# Side-chain replacements in a nanobody directed at a ubiquitin Mut7-C domain protein

A tryptophan, the only one in the target sequence, stood on a strand within the site studied here, accompanied by a loop phenylalanine and a strand lysine. The target was a ubiquitin Mut7-C domain-containing protein from Pseudomonadota, possibly a single domain of it, and the binder was a nanobody. All structures and outcomes were computed by a prediction model, and none was measured experimentally.

Target sequence: MKITFKLFAGLSEFLPAGAVRNAITLEVPESCSLNDLIDQHRIPRDQVHLVLINGTSRQESERDDPILNGGDAVAMWPPVAGG

Starting nanobody: EVQLVESGGGLVQPGGSLRLSCAASGFTDGISNDSWVRQAPGKGLEWVATIINDGSYIDYVDSVKGRFTISRDNAKKSLYLQMNSLRAEDTAVYYCARDDLSPDDFEYRGQGTLVTVSS

Modelled complex:
């Protein structure tokens, strides 16, 4: 299935070659999870704070669940450095 | 038509302040990621600051933390960057950008406004 993967703020450095601005289109298995995407791009899991699928926030407890569908946009942001 | 129009750039001395504005029109209402990016002469684009329009997220690149403040007026559909304690290394063309977080669209970016910090 095809999804659009978007990384914002400082996470955009983890996007692979072929990304356009902050986004890349990926072909992934239907069983692909949010944590699979995170691990595939070598992002430390603790550097992903906010995750939206099609503009809807998803909890960390859902990151191993099979909640992605073809045509989804997945967006991620890092923790805010509190100091 | 979708438009982003930056304004507020200019020449300022080190230690000075500027406030950049970005007027957005033609976008549908909904959650979005709004950001400022900049390009110094002869350099690539650098992410500066990000805000999600529901107020859930704000962050800055380390080099501007404590000096720059991103904000948004949802009624006016305007994005702002308050820049204080400006330094020569802040000299760049500043662009506002908006991503509506949909699978069909990529980030929109305006034409830019020039900020020159010079003694």
């Amino acid at each position: 299935m095809k999804i659009t993967f978007k990384l914002f703020a400082g996470l955009s450095e983890f996007l692979p070659a072929g990304a356009v601005r902050n986004a890349i289109t990926l072909e992934v298995p239907e069983s692909c999870s949010l944590n699979d995407l995170i691990d595939q791009h070598r992002i430390p899991r603790d550097q992903v704070h906010l995750v939206l699928i099609n503009g809807t926030s998803r909890q960390e407890s859902e990151r191993d669940d099979p909640i992605l569908n073809g045509g989804d946009a997945v967006a991620m942001w890092p923790p805010v450095a509190g100091g | 038509e979708v438009q982003l129009v930056e304004s507020g750039g200019g020449l300022v001395q080190p230690g000075g302040s500027l406030r950049l504005s970005c007027a957005a029109s033609g976008f549908t209402d909904g959650i979005s990621n709004d950001s400022w990016v900049r390009q110094a002469p002869g350099k690539g684009l650098e992410w500066v600051a990000t805000i999600i329009n529901d107020g859930s997220y704000i962050d800055y690149v380390d080099s501007v933390k404590g000096r720059f403040t991103i904000s948004r007026d949802n009624a006016k559909k305007s994005l702002y960057l308050q820049m204080n304690s400006l330094r020569a290394e802040d000299t760049a063309v500043y662009y506002c950008a908006r991503d509506d977080l949909s699978p069909d669209d990529f980030e929109y970016r305006g034409q830019g406004t020039l900020v020159t910090v010079s003694s």

Residues were numbered sequentially along each chain, without an antibody scheme. At the start, Asn33, Ile52 and Tyr57 of the nanobody's first two binding loops, CDR1 and CDR2, gathered around target Trp77, while CDR3 reached across target Thr4, Lys6, Phe8 and Arg21. Each mutant was made from, and compared with, the best design so far, termed the incumbent.

## 1. L101R and D105G

With the CDR3 replacements L101R and D105G, the mutant ranked far lower than the start. Leu101 had rested against target Phe8 and Trp77, and the backbone of Asp105 had hydrogen-bonded to target Lys6. The mutant could not be placed reliably. A charge on the aromatic patch or a loop loosened by glycine might each have been responsible.

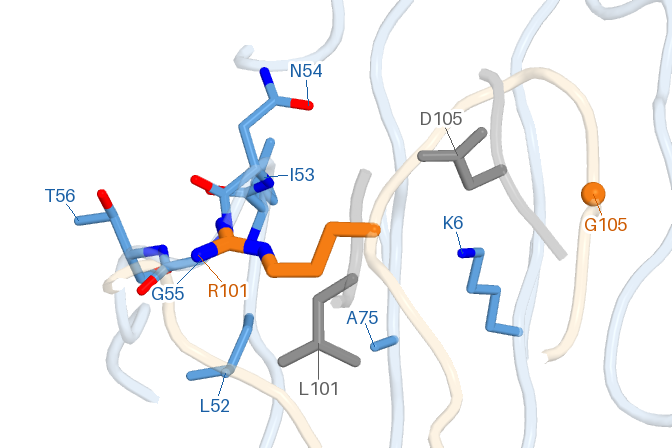
L101R and D105G on the earlier pose near target Lys6, Leu52 and Gly55, with old side chains gray, new ones orange and target residues blue. The close-ups each come from a single predicted structure, whose polar contacts are dashed; the text follows the consensus of the predictions, so the two can differ.

## 2. P103T

The CDR3 replacement P103T greatly improved predicted binding and was carried forward. Pro103 had lain against target Gly71 and Ala73, with a backbone hydrogen bond to target Thr4. The backbone of Thr103 bonded instead to target Lys6, which binder Ser102 released. Leu101 gained contact with target Leu52 and a backbone bond to target Gly55, and Phe106 reached target Thr4. Removing the proline ring probably let the loop settle more closely.

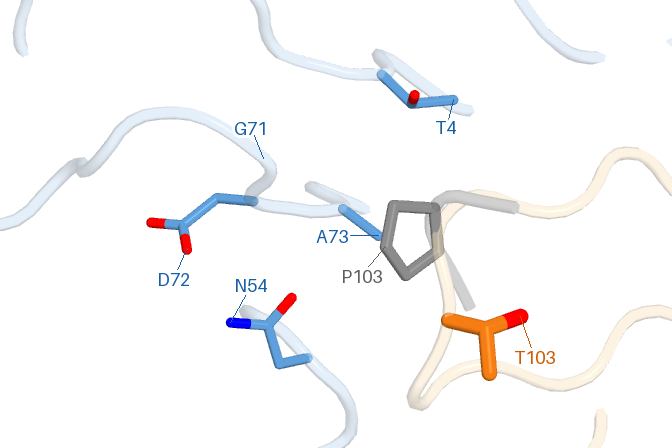
P103T beside target Thr4, Gly71 and Ala73.

## 3. D104P

Predicted binding was essentially unchanged by D104P, and the incumbent stayed. Aspartate and proline alike only grazed target Thr4, Lys6, Gly71 and Ala73, suggesting that this CDR3 position did not need its charge.

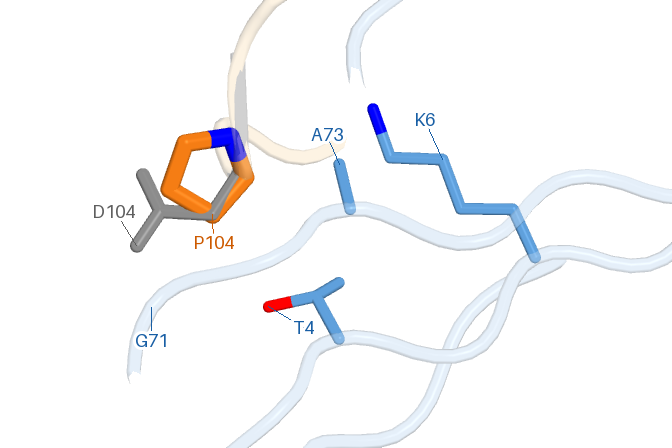
D104P with target Thr4, Lys6, Gly71 and Ala73.

## 4. D105E

The D105E mutant ranked about level with the incumbent and was not kept. Both residues bonded to target Lys6 through the backbone, so an extra methylene in the side chain presumably mattered little.

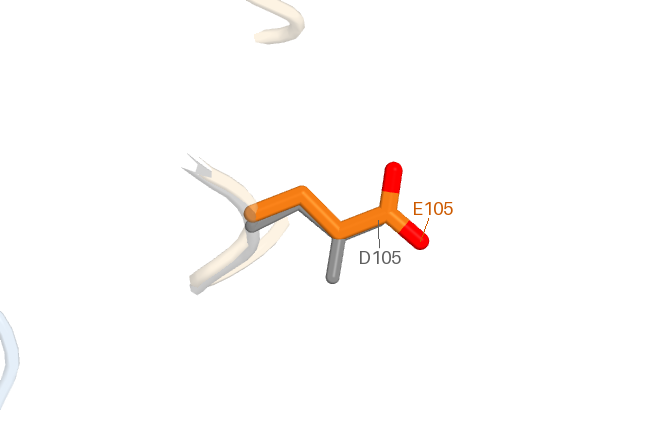
D105E, with no target residue near enough to draw.

## 5. T103E and D104V

Together, T103E and D104V came out behind in the prediction. Glu103 kept the backbone bond to target Lys6, and Val104 settled against target Thr4 and Ala73, but binder Phe106 lost contact with target Thr4. Added nonpolar contact thus did not ensure a gain, although neither replacement could be blamed individually.

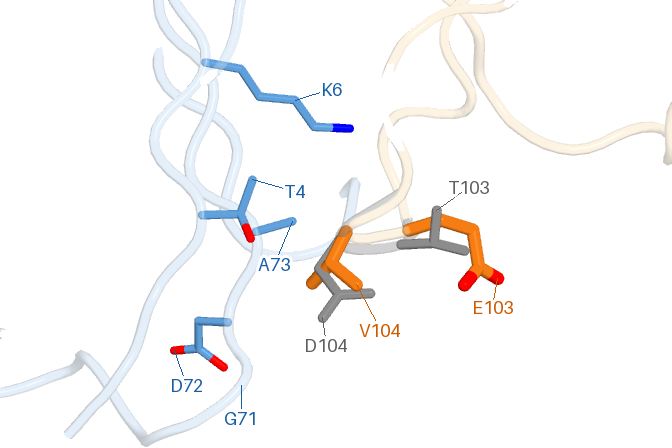
T103E and D104V near target Thr4, Lys6 and Ala73.

## 6. I58M

The CDR2 mutant I58M was predicted to bind far worse. Ile58 had merely brushed target Val80, yet methionine left no dependable model of the complex. The contacts did not explain this loss.

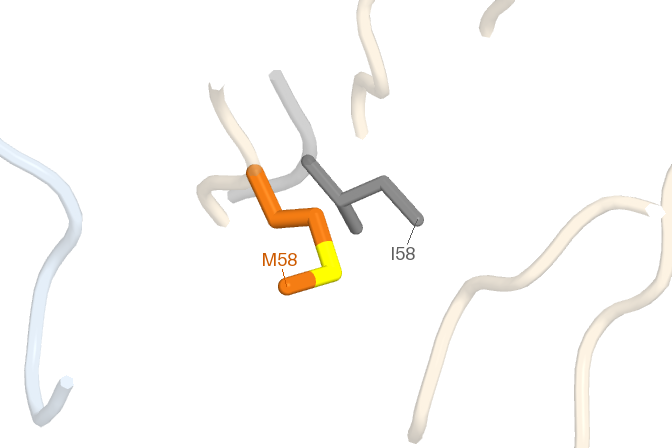
I58M, with no target residue within drawing range.

## 7. D99T and F106W

Combining D99T and F106W in CDR3 sharply reduced predicted binding. Asp99 had formed a salt bridge with target Lys6 and touched target Phe8, while Phe106 had covered target Thr4, Val20 and Ala23. The mutant's position was uncertain. Threonine could not supply the charge and tryptophan may have been too large, but these effects were not separated.

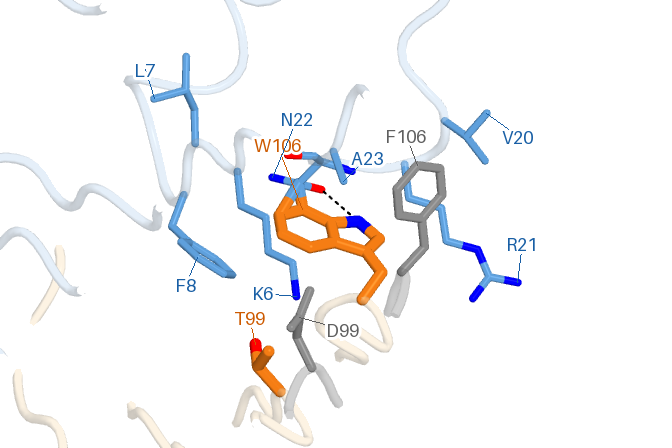
D99T and F106W among target Lys6, Phe8, Val20 and Ala23.

## 8. D104Y

D104Y was far inferior by the score. Asp104 had sat at the fringe of the interface, near target Thr4 and Ala73, and no convincing complex emerged with tyrosine. Since proline had been tolerated here, the ring's bulk was a likelier cause than the lost charge.

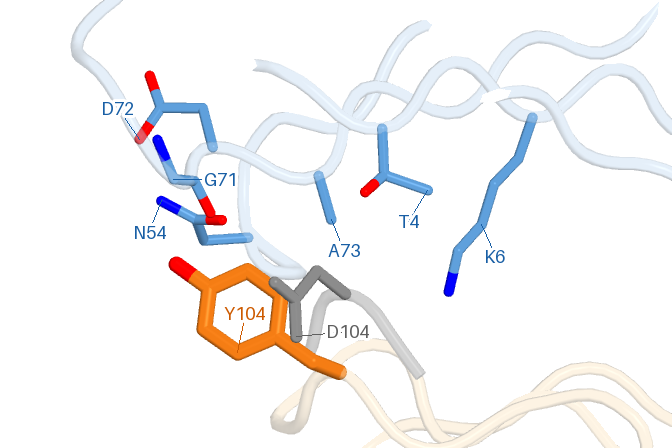
D104Y on the earlier pose, near target Thr4, Lys6 and Ala73.

## 9. I31F and Y57M

The mutant carrying I31F in CDR1 and Y57M in CDR2 ranked far lower. Ile31 had touched target Gly55. Tyr57 had nestled among target Leu50, Trp77, Pro78 and Val80, hydrogen-bonding to the proline's backbone. The new contacts could not be assigned reliably. Methionine lacked both the ring and the hydroxyl, although crowding by Phe31 may also have contributed.

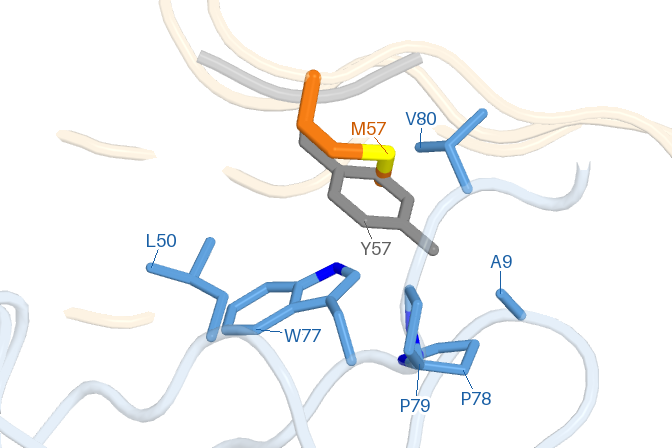
Y57M on the earlier pose, beside target Leu50, Trp77, Pro78 and Val80.

## 10. L101Q

L101Q came out far behind in the prediction. Leu101 had fitted against target Phe8, Leu52 and Trp77 while bonding backbone to backbone with target Gly55, and glutamine gave no trustworthy placement. This single replacement suggested that the patch required a nonpolar partner, in agreement with the earlier arginine mutant.

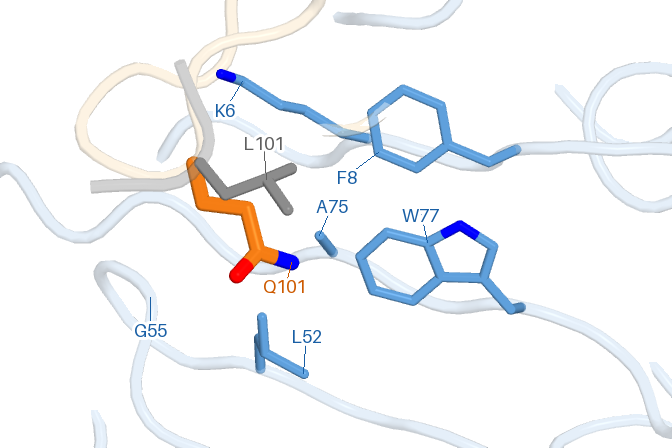
L101Q on the earlier pose, facing target Phe8, Leu52 and Trp77.

## 11. S102T

With S102T in CDR3, predicted binding was about the same, and the incumbent was retained. Serine and threonine, both small and hydroxylated, only skimmed target Asn54 and Gly55. Binder Glu107 lost its contact with target Asn22 at no evident cost.

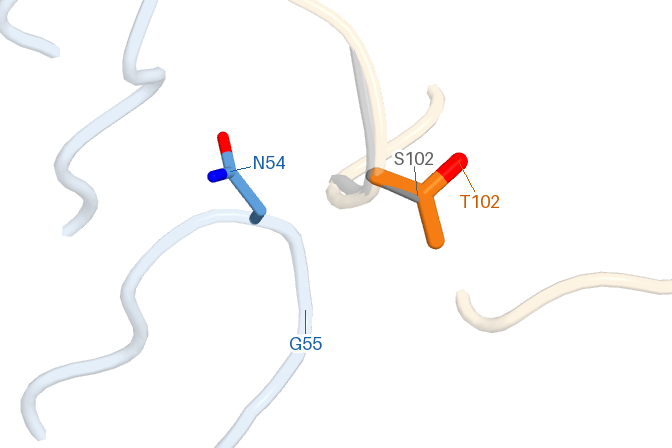
S102T next to target Asn54 and Gly55.

## 12. D99Q and S102N

The pairing of D99Q and S102N was predicted to bind much worse. Neutral glutamine could not reproduce the salt bridge from Asp99 to target Lys6, and the complex was poorly defined. Both mutants lacking this charge had fared badly, but each carried a second replacement, so its importance remained an inference.

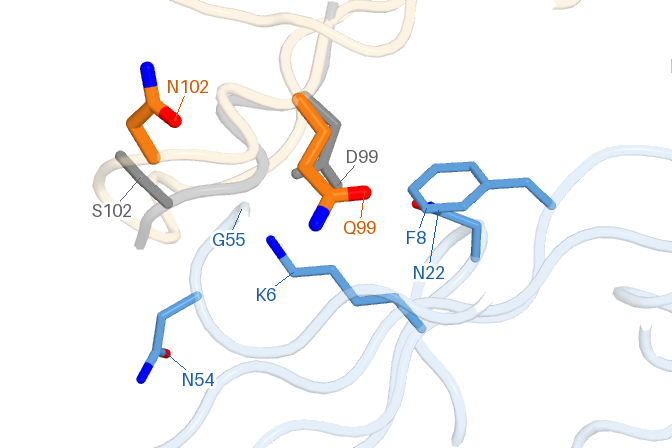
D99Q and S102N on the earlier pose, near target Lys6, Phe8, Asn54 and Gly55.

## 13. S102H

S102H ranked far below the incumbent. Histidine, like serine, made only marginal contact with target Asn54 and Gly55, and binder Asp104 even gained a backbone bond to target Thr4. The contacts left the result unexplained, although the variants at position 102 were consistent with a preference for small side chains.

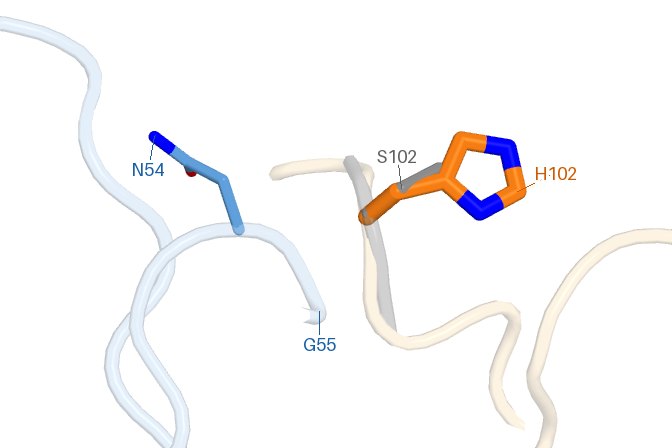
S102H alongside target Asn54 and Gly55.

## 14. F106P

F106P came out ahead in the prediction and became the incumbent. Proline kept the contacts with target Val20 and Ala23 but gave up target Thr4, while neighbouring Glu107 gained a backbone hydrogen bond to target Asn22. The compact ring may have suited these small nonpolar residues while holding the backbone in position for that bond.

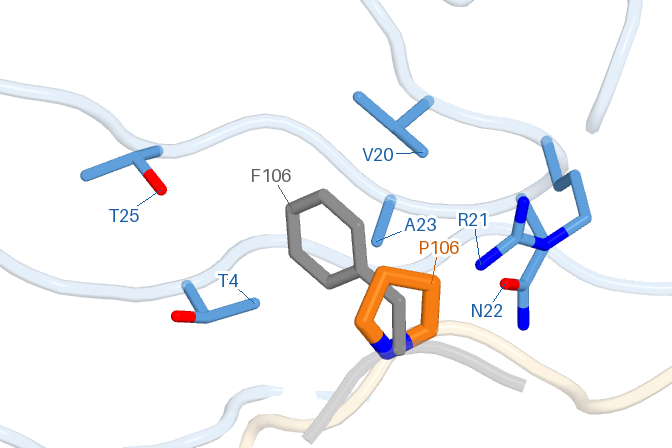
F106P with target Thr4, Val20, Asn22 and Ala23.

## 15. D100N and D104P

The CDR3 pair D100N and D104P was superior by the score, and both were carried forward. Asp100 had scarcely met target Lys6, whereas Asn100 bonded to it through the backbone. Pro104 preserved the contact that Asp104 by then made with target Thr4. D104P alone had been neutral, which hinted at a role for Asn100, but that comparison preceded F106P and could not settle the credit.

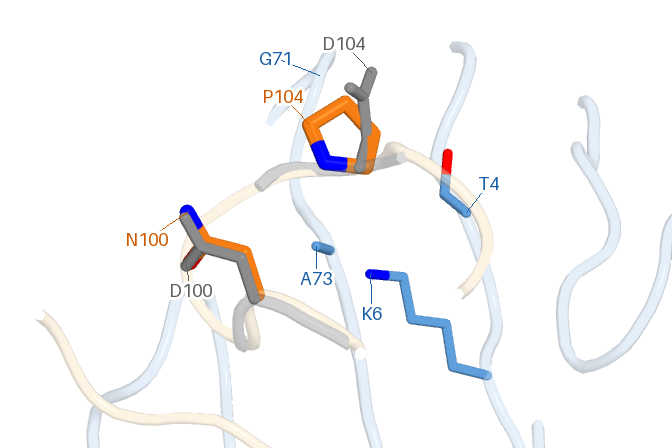
D100N and D104P near target Thr4, Lys6 and Ala73.

## 16. N33M and P106Y

When N33M in CDR1 accompanied P106Y, predicted binding was greatly reduced. Asn33 had lain against target Phe8 and Trp77 and hydrogen-bonded to the latter, and Pro106 had met target Val20 and Ala23. No reliable arrangement was found for the mutant. The lost polar side chain at 33, the added bulk at 106, or both could have been the cause.

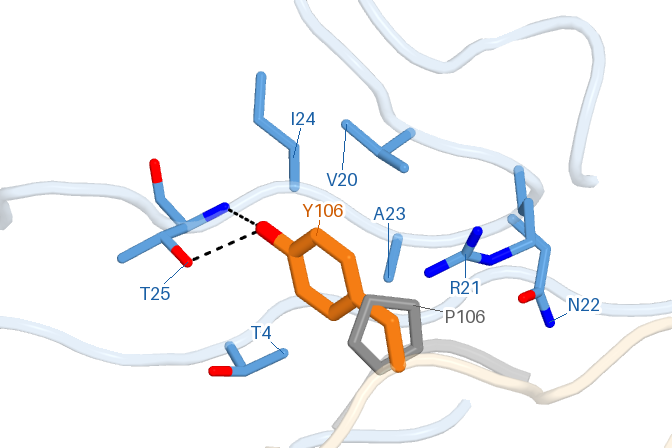
P106Y beside target Val20, Arg21, Asn22 and Ala23.

## What the target favored

The best design carried D100N, P103T, D104P and F106P. It ranked far higher than the start, and its interface was predicted with confidence.

Final nanobody: EVQLVESGGGLVQPGGSLRLSCAASGFTDGISNDSWVRQAPGKGLEWVATIINDGSYIDYVDSVKGRFTISRDNAKKSLYLQMNSLRAEDTAVYYCARDNLSTPDPEYRGQGTLVTVSS

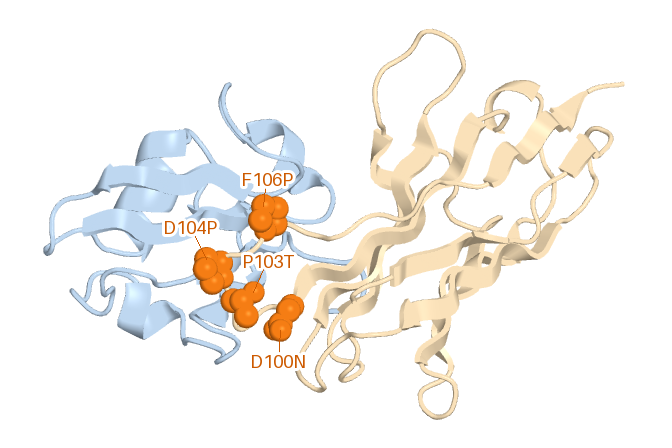
The final complex, with the target pale blue, the nanobody pale orange and side chains differing from the start as orange spheres.

The predictions favored nonpolar cover for target Phe8, Leu52 and Trp77, most clearly a leucine at binder position 101. Binder Asn33, Ile52 and Tyr57 also surrounded the tryptophan, with an amide at 33 and a hydroxyl-bearing ring at 57 offering both contact and hydrogen bonds, though none of these was tested alone. Target Lys6 was best met by an acidic side chain at binder position 99 and backbone bonds from positions 100, 103 and 105.

Elsewhere in CDR3, the predictions favored compact residues: serine or threonine at 102, threonine over proline at 103, proline at 106, and Asn100 paired with Pro104. They disfavored polar residues at 101, large rings at 102 or 104, and methionine at 58 in CDR2. On the weaker evidence of paired replacements, they also argued against removing the charge at 99 or placing tryptophan or tyrosine at 106.